# Antibody changes against a DUF3006 domain-containing protein

Target, the DUF3006 domain-containing protein from Halalkalibacter oceani: MKAVIDRIVDQAFVVLLVGTEEKEMIFPKEAFSFPVKEGLQLDIELAGDQLLRAKKADTPNKADPLERLRKRQHSRYKRKER

Starting antibody Fv, numbered sequentially along each chain: VH: EVQLQQSGAELVRPGASVKLSCKASGYTFTEHPMHWVKQTPVHGLEWIGAILPSEGVTVYNQKFKGKATLTADISSTTAYMELRSLTSEDSAVYFCISADNDQGIDYWGQGTTLTVSS VL: DIVMTQSPSSLAVSAGEKVTLSCKSSQSLFNSDRNKYLLAWYQQKPGLSPTLLIYWASTRDSGVPDRFTGSGSGTDFTLTITSVQAEDLAVYYCKQEYDLQTFGGGTKLEIK

Predicted structure:
Amino acid sequence: MKAVIDRIVDQAFVVLLVGTEEKEMIFPKEAFSFPVKEGLQLDIELAGDQLLRAKKADTPNKADPLERLRKRQHSRYKRKER
Amino acid sequence: EVQLQQSGAELVRPGASVKLSCKASGYTFTEHPMHWVKQTPVHGLEWIGAILPSEGVTVYNQKFKGKATLTADISSTTAYMELRSLTSEDSAVYFCISADNDQGIDYWGQGTTLTVSS
Amino acid sequence: DIVMTQSPSSLAVSAGEKVTLSCKSSQSLFNSDRNKYLLAWYQQKPGLSPTLLIYWASTRDSGVPDRFTGSGSGTDFTLTITSVQAEDLAVYYCKQEYDLQTFGGGTKLEIK
């Protein structure tokens, strides 16, 4: 299934938006075998709340940056404005 | 006012386990990660790991995997660190820190002195 | 693992003097998502917990006196204290926040 890295809290916790509903799920940074950054598109496999596999998406599926910002306004662990 | 009140000094024997506590007040406990840091004269400050209190997600420094276990109790706004199989090398001051480093938020507890002695 | 190296390990200066503390990382601390170097400076006075002075290499935390200045980029970072005061007696630590966290070994500052 598709996911995007929404933010990385304290450079230790990776917050994903999963699927078309953009459900927020949080995983430790060590769960990813590749360098992670915000906005990275992923293909993932889940078992309940556990991340079985994650890889960079072969074809980037870019969400509208403004839509992504609007959806994050009620998220936990917000970033300081730049 | 944000306060992190840590449990009192511990004197324990080698081979035992200890569970240190960190009671948070003055902010919404679930809005910030809780970090733990070890301080010794030899190694200075060492980051142990962090926990997200609501999700229970943990991240550890590889050096402390198998040594430290982080938990949190939302109802009592208390974070815990359990240290197992204690040796004299675990003798240190341990700090809890309510932090969001991306936001420059950083509040330290007063520290707990652990002495491991036969 | 990112190695953080601080120098000098200790120094003593007279009140009113300028001091410069060095912190070097084994790799760049630049985070492109934040557009910042993820390097912090801490002050630990005798018998107290560390307190944050500087984050993002050069941003002073609220209430930190102007005499504390963080600078640097890439792998080389500096904390400068202009006109050192008696209350600046402390150990100063740098900390990388780029990938998990790693502290430097500290620099002990004494006032003659």

All structures and effects on binding here are predictions, not measurements.

## Step 1: heavy N101Q

What does a longer amide do in CDR-H3?

Prediction: Computed binding goes up. Like asparagine, glutamine rests against target D10 and hydrogen-bonds to it through the backbone. Light N31 gains a hydrogen bond to target Q11, so the benefit may be indirect. The change is kept.

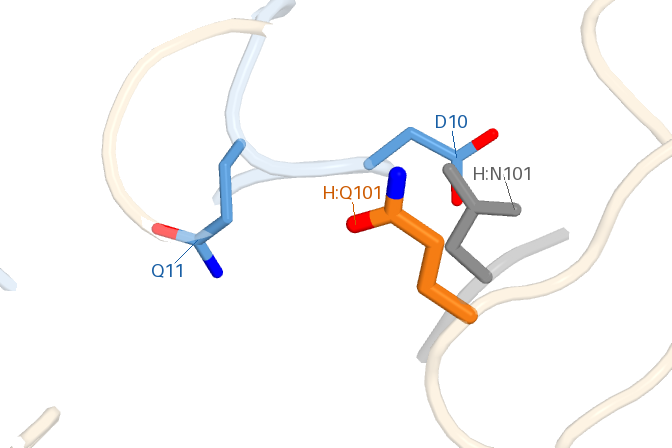
Heavy N101Q with target D10 and Q11, showing the old side chain in gray, the new in orange and target residues in blue. Each close-up shows one of several predicted models, with close polar atoms joined by dashes; the discussion ignores those that don't recur across predictions.

## Step 2: heavy T30V/T58V

Can valine replace threonine in CDR-H1 and CDR-H2?

Prediction: Predicted affinity falls sharply, and the running best stands. Heavy T30 has a backbone hydrogen bond to target Y77, while heavy T58 grazes target F13 and P28. The variant cannot be placed reliably, leaving the cause unclear.

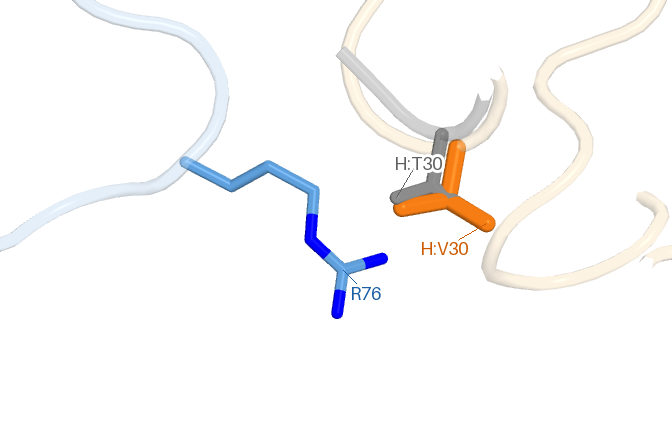
Heavy T30V near target R76, with the variant overlaid on the earlier pose.

## Step 3: heavy E55V/D100R

What follows from replacing acids in CDR-H2 and CDR-H3?

Prediction: The pair is predicted to stabilize the complex and joins the running best. Heavy V55 retains contact with target I26 but gives up glutamate's salt bridge to target R76 and hydrogen bond to Y77. The light N31 hydrogen bond also disappears. Heavy R100 only brushes target V9 and D10, but replaces a negative charge beside D10. Relieved repulsion may outweigh the losses, though neither change is tested alone.

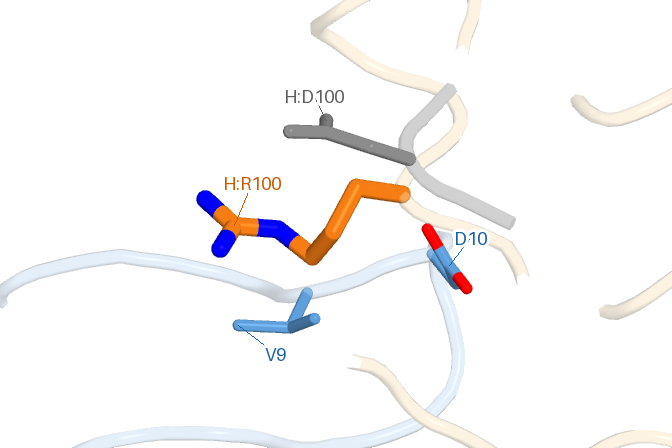
Heavy D100R with target V9 and D10.

## Step 4: light D99K/L100E

How does CDR-L3 respond to rearranged charges?

Prediction: Computed binding goes down, and the pair is dropped. Light D99 forms a salt bridge with target K29, while light L100 touches target A12 and shares a backbone hydrogen bond with target Q11. Neither replacement holds a lasting contact.

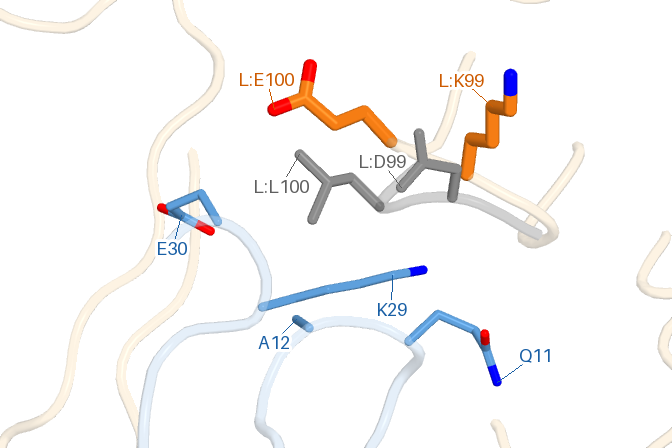
Light D99K/L100E with target Q11, A12, K29 and E30.

## Step 5: heavy L52A

What happens when this CDR-H2 leucine is shortened?

Prediction: Predicted affinity is much lower, so leucine stays. It lies against target F13 and I26, whereas alanine reaches only F13, probably leaving this hydrophobic patch poorly covered.

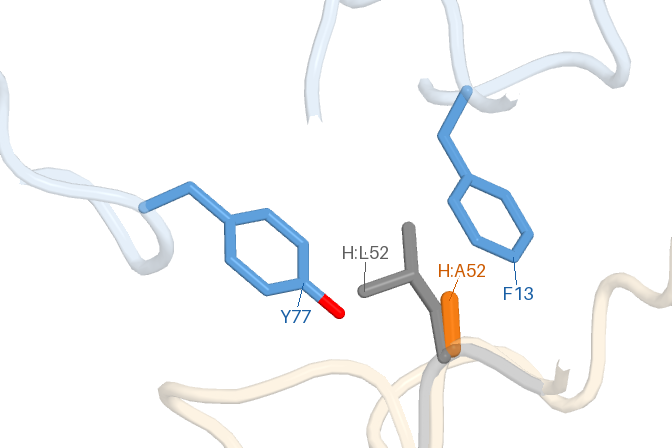
Heavy L52A with target F13 and Y77, the old binder overlaid on the new pose.

## Step 6: heavy L52S and light D33L

What about a polar residue in CDR-H2 alongside a nonpolar one in CDR-L1?

Prediction: The predicted effect is strongly negative, and neither is kept. Heavy S52 touches target I26 but loses F13. Light L33 abandons aspartate's hydrogen bond to the target E38 backbone and meets target V4, D6 and G39 as the binder shifts. Either change could contribute.

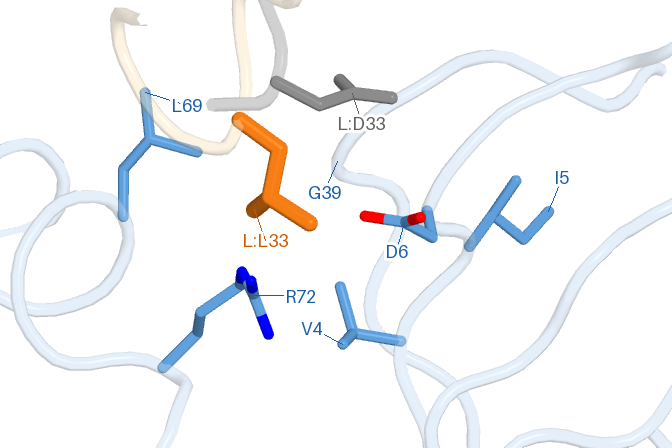
Light D33L with target V4, D6, G39 and their neighbors, the old binder overlaid on the new pose.

## Step 7: light L100N

Does swapping leucine for an amide matter in CDR-L3?

Prediction: Computed binding is essentially unchanged, and the running best retains leucine. Asparagine loses the contacts with target Q11 and A12, suggesting that they contribute little.

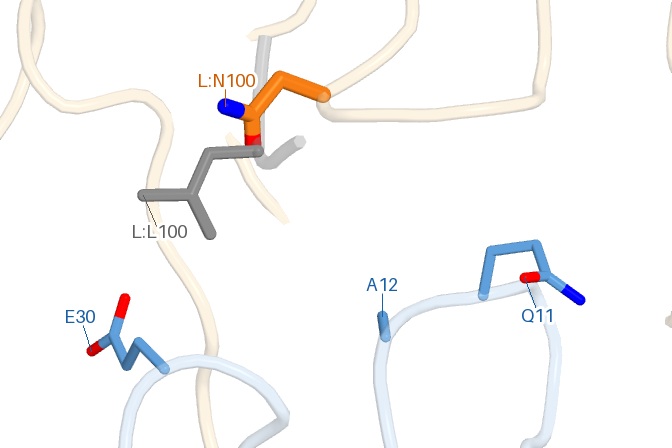
Light L100N with target Q11, A12 and E30.

## Step 8: light D99K

What does this CDR-L3 charge reversal do alone?

Prediction: It is predicted to destabilize the complex greatly and is discarded. The salt bridge to target K29 vanishes, as does light L100's backbone bond to target Q11. Since step 7 tolerates losing that bond, charge is the likelier cause. The contacts do not explain why step 4 suffers less.

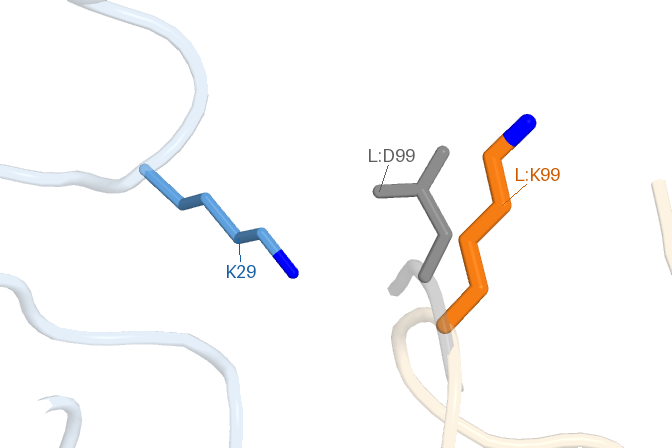
Light D99K with target K29.

## Step 9: heavy I51V and light N31V

How do these valines fare in CDR-H2 and CDR-L1?

Prediction: Predicted affinity falls steeply, so both are set aside. Heavy position 51 skims target F13 either way. Light V31 loses a faint contact with target Q11, and nearby light D33 lets go of target E38. Light N31 may support its loop's shape, but the pairing leaves that uncertain.

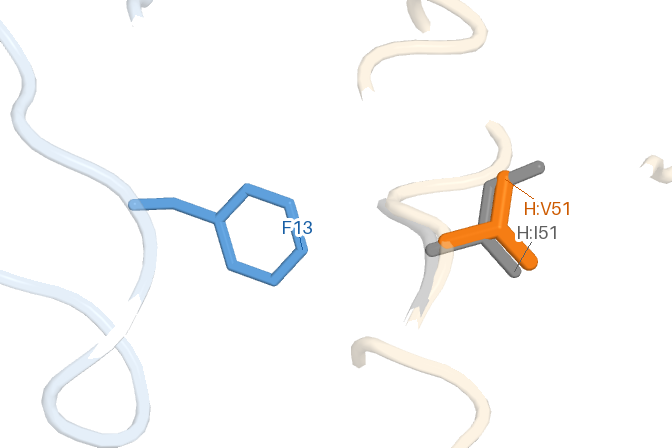
Heavy I51V with target F13, the old binder overlaid on the new pose.

## Step 10: light D33E

Does a longer acid suit CDR-L1?

Prediction: The predicted effect is negative, and aspartate remains. Glutamate preserves the hydrogen bond to the target E38 backbone, stays near that residue's negative charge and adds contact with target K37. These contacts offer no clear reason for the decline.

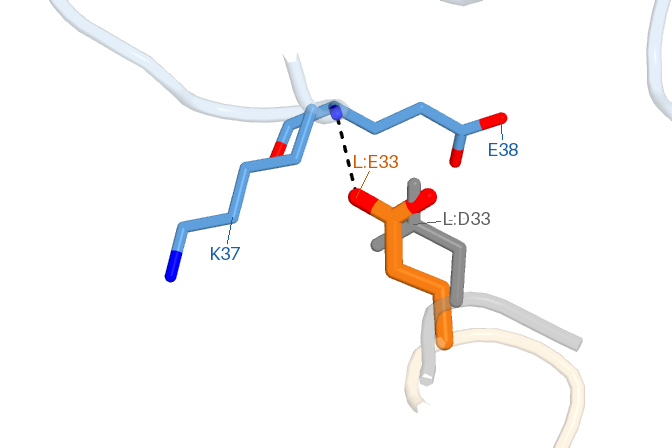
Light D33E with target K37 and E38, the old binder overlaid on the new pose.

## Step 11: heavy A50V/D102Y

What does added bulk do in CDR-H2 and CDR-H3?

Prediction: Computed binding goes down markedly, and the running best holds. Heavy V50 still meets target F13. Heavy Y102 removes an acid near target D10 and reaches target K80 and E81. Target D10 gains contact with heavy P33 but loses its backbone bond from heavy Q101, hinting that one or both larger residues disturb the fit.

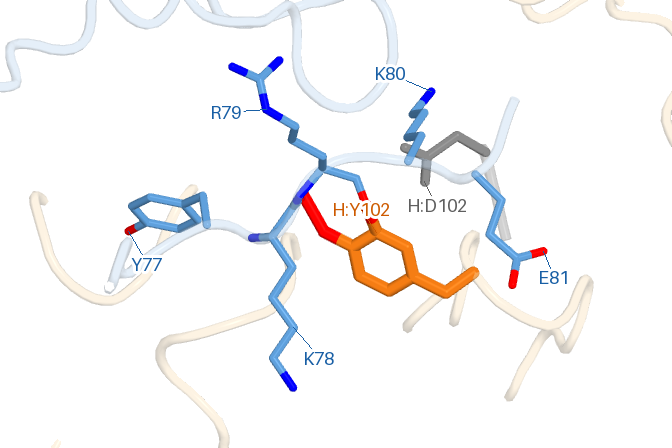
Heavy D102Y with target Y77 through E81, the old binder overlaid on the new pose.

## Step 12: heavy L52D

Can an acid take this CDR-H2 leucine's place?

Prediction: Predicted affinity is far lower, and the change is rejected. Aspartate touches target F13 and gains a hydrogen bond to target Y77, but loses I26. Placing charge against a hydrophobic surface probably costs more than the bond repays.

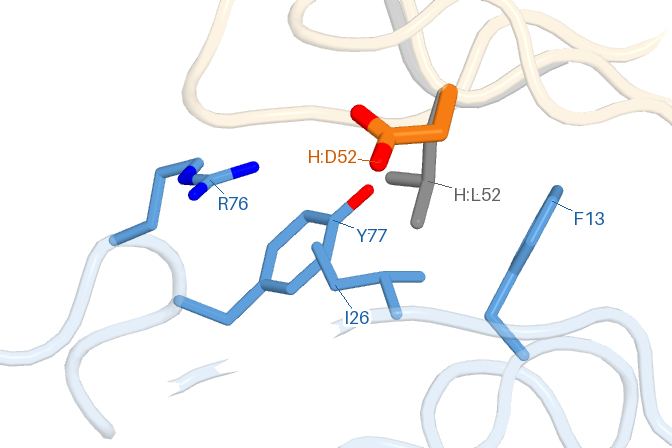
Heavy L52D with target F13, I26, R76 and Y77, the old binder overlaid on the new pose.

## Step 13: heavy A99M

How does a longer nonpolar side chain fare in CDR-H3?

Prediction: Predicted affinity rises, and methionine enters the running best. Both residues make only glancing contact with target D10, so direct contacts do not explain the gain.

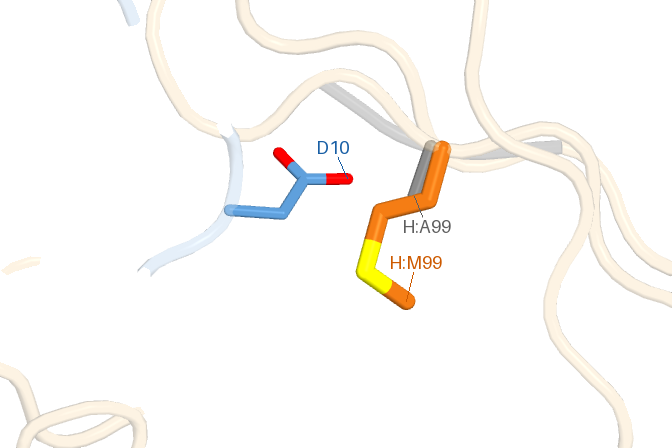
Heavy A99M with target D10, the old binder overlaid on the new pose.

## Step 14: heavy L52A

With heavy M99 present, what does this CDR-H2 alanine do?

Prediction: Computed binding again goes down sharply, and leucine is retained. Alanine keeps target F13 but loses I26. Both it and heavy P33 gain contact with target Y77, apparently without compensating.

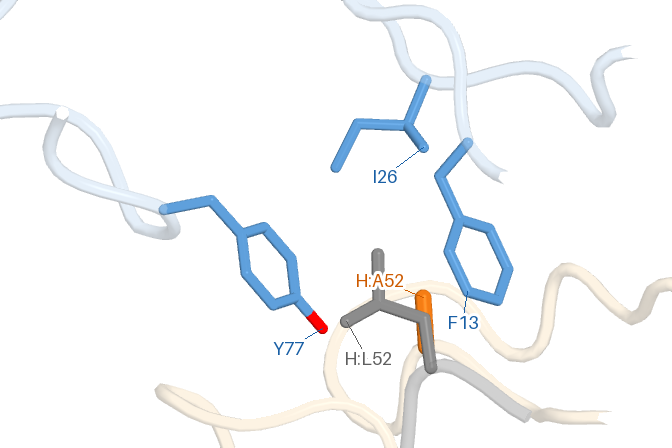
Heavy L52A with target F13, I26 and Y77.

## Step 15: light E97I/L100F

What if CDR-L3 becomes more hydrophobic?

Prediction: The predicted effect is large and negative, so neither change is kept. Light E97's salt bridge to target R82 and light L100's contact with target A12 give way to marginal contacts with target Q11. Heavy R100 also leaves target R7 and V9. The lost salt bridge is a plausible cause, though not isolated.

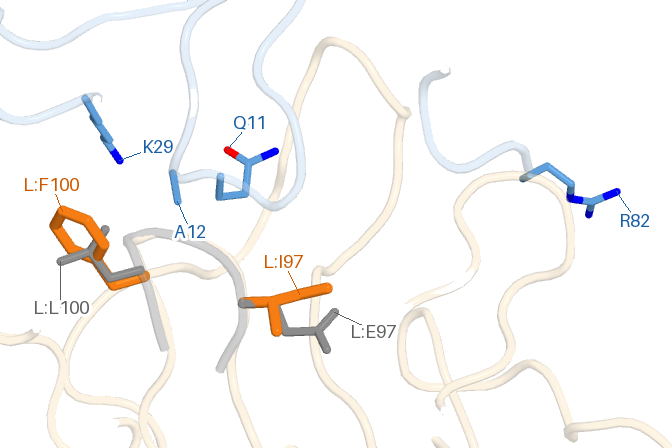
Light E97I/L100F with target Q11, A12, K29 and R82.

## The resulting design: heavy E55V/A99M/D100R/N101Q

The overall best combines steps 1, 3 and 13. Its predicted affinity is much higher than at the start, and its interface is modelled with confidence.

Final sequence: VH: EVQLQQSGAELVRPGASVKLSCKASGYTFTEHPMHWVKQTPVHGLEWIGAILPSVGVTVYNQKFKGKATLTADISSTTAYMELRSLTSEDSAVYFCISMRQDQGIDYWGQGTTLTVSS VL: DIVMTQSPSSLAVSAGEKVTLSCKSSQSLFNSDRNKYLLAWYQQKPGLSPTLLIYWASTRDSGVPDRFTGSGSGTDFTLTITSVQAEDLAVYYCKQEYDLQTFGGGTKLEIK

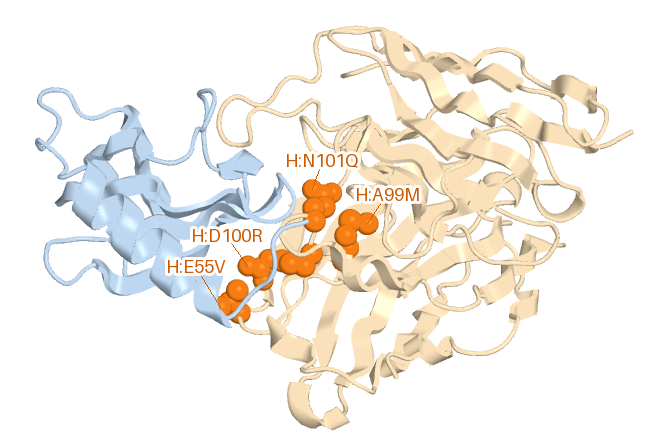
The whole final complex, with the target pale blue, the binder pale orange and changed side chains as orange spheres.

## What this target wants

The predictions favor nonpolar cover over target V9, A12, F13 and I26 through P28, supplied by heavy P33, A50, L52, V55, V57 and V59. The evidence is clearest for leucine at heavy 52.

Around target D10, which hydrogen-bonds to heavy H35, they favor methionine at heavy 99, glutamine at heavy 101 and, tested only alongside heavy V55, arginine at heavy 100.

The light chain supplies complementary charges: its D99, E97 and R34 pair with target K29, R82 and E38, respectively. Light 33 prefers aspartate to glutamate, while light 100 tolerates asparagine.

The predictions argue against small or acidic residues at heavy 52 and charge reversal at light 99. The unfavorable paired changes are also best avoided, although their individual costs mostly remain unresolved.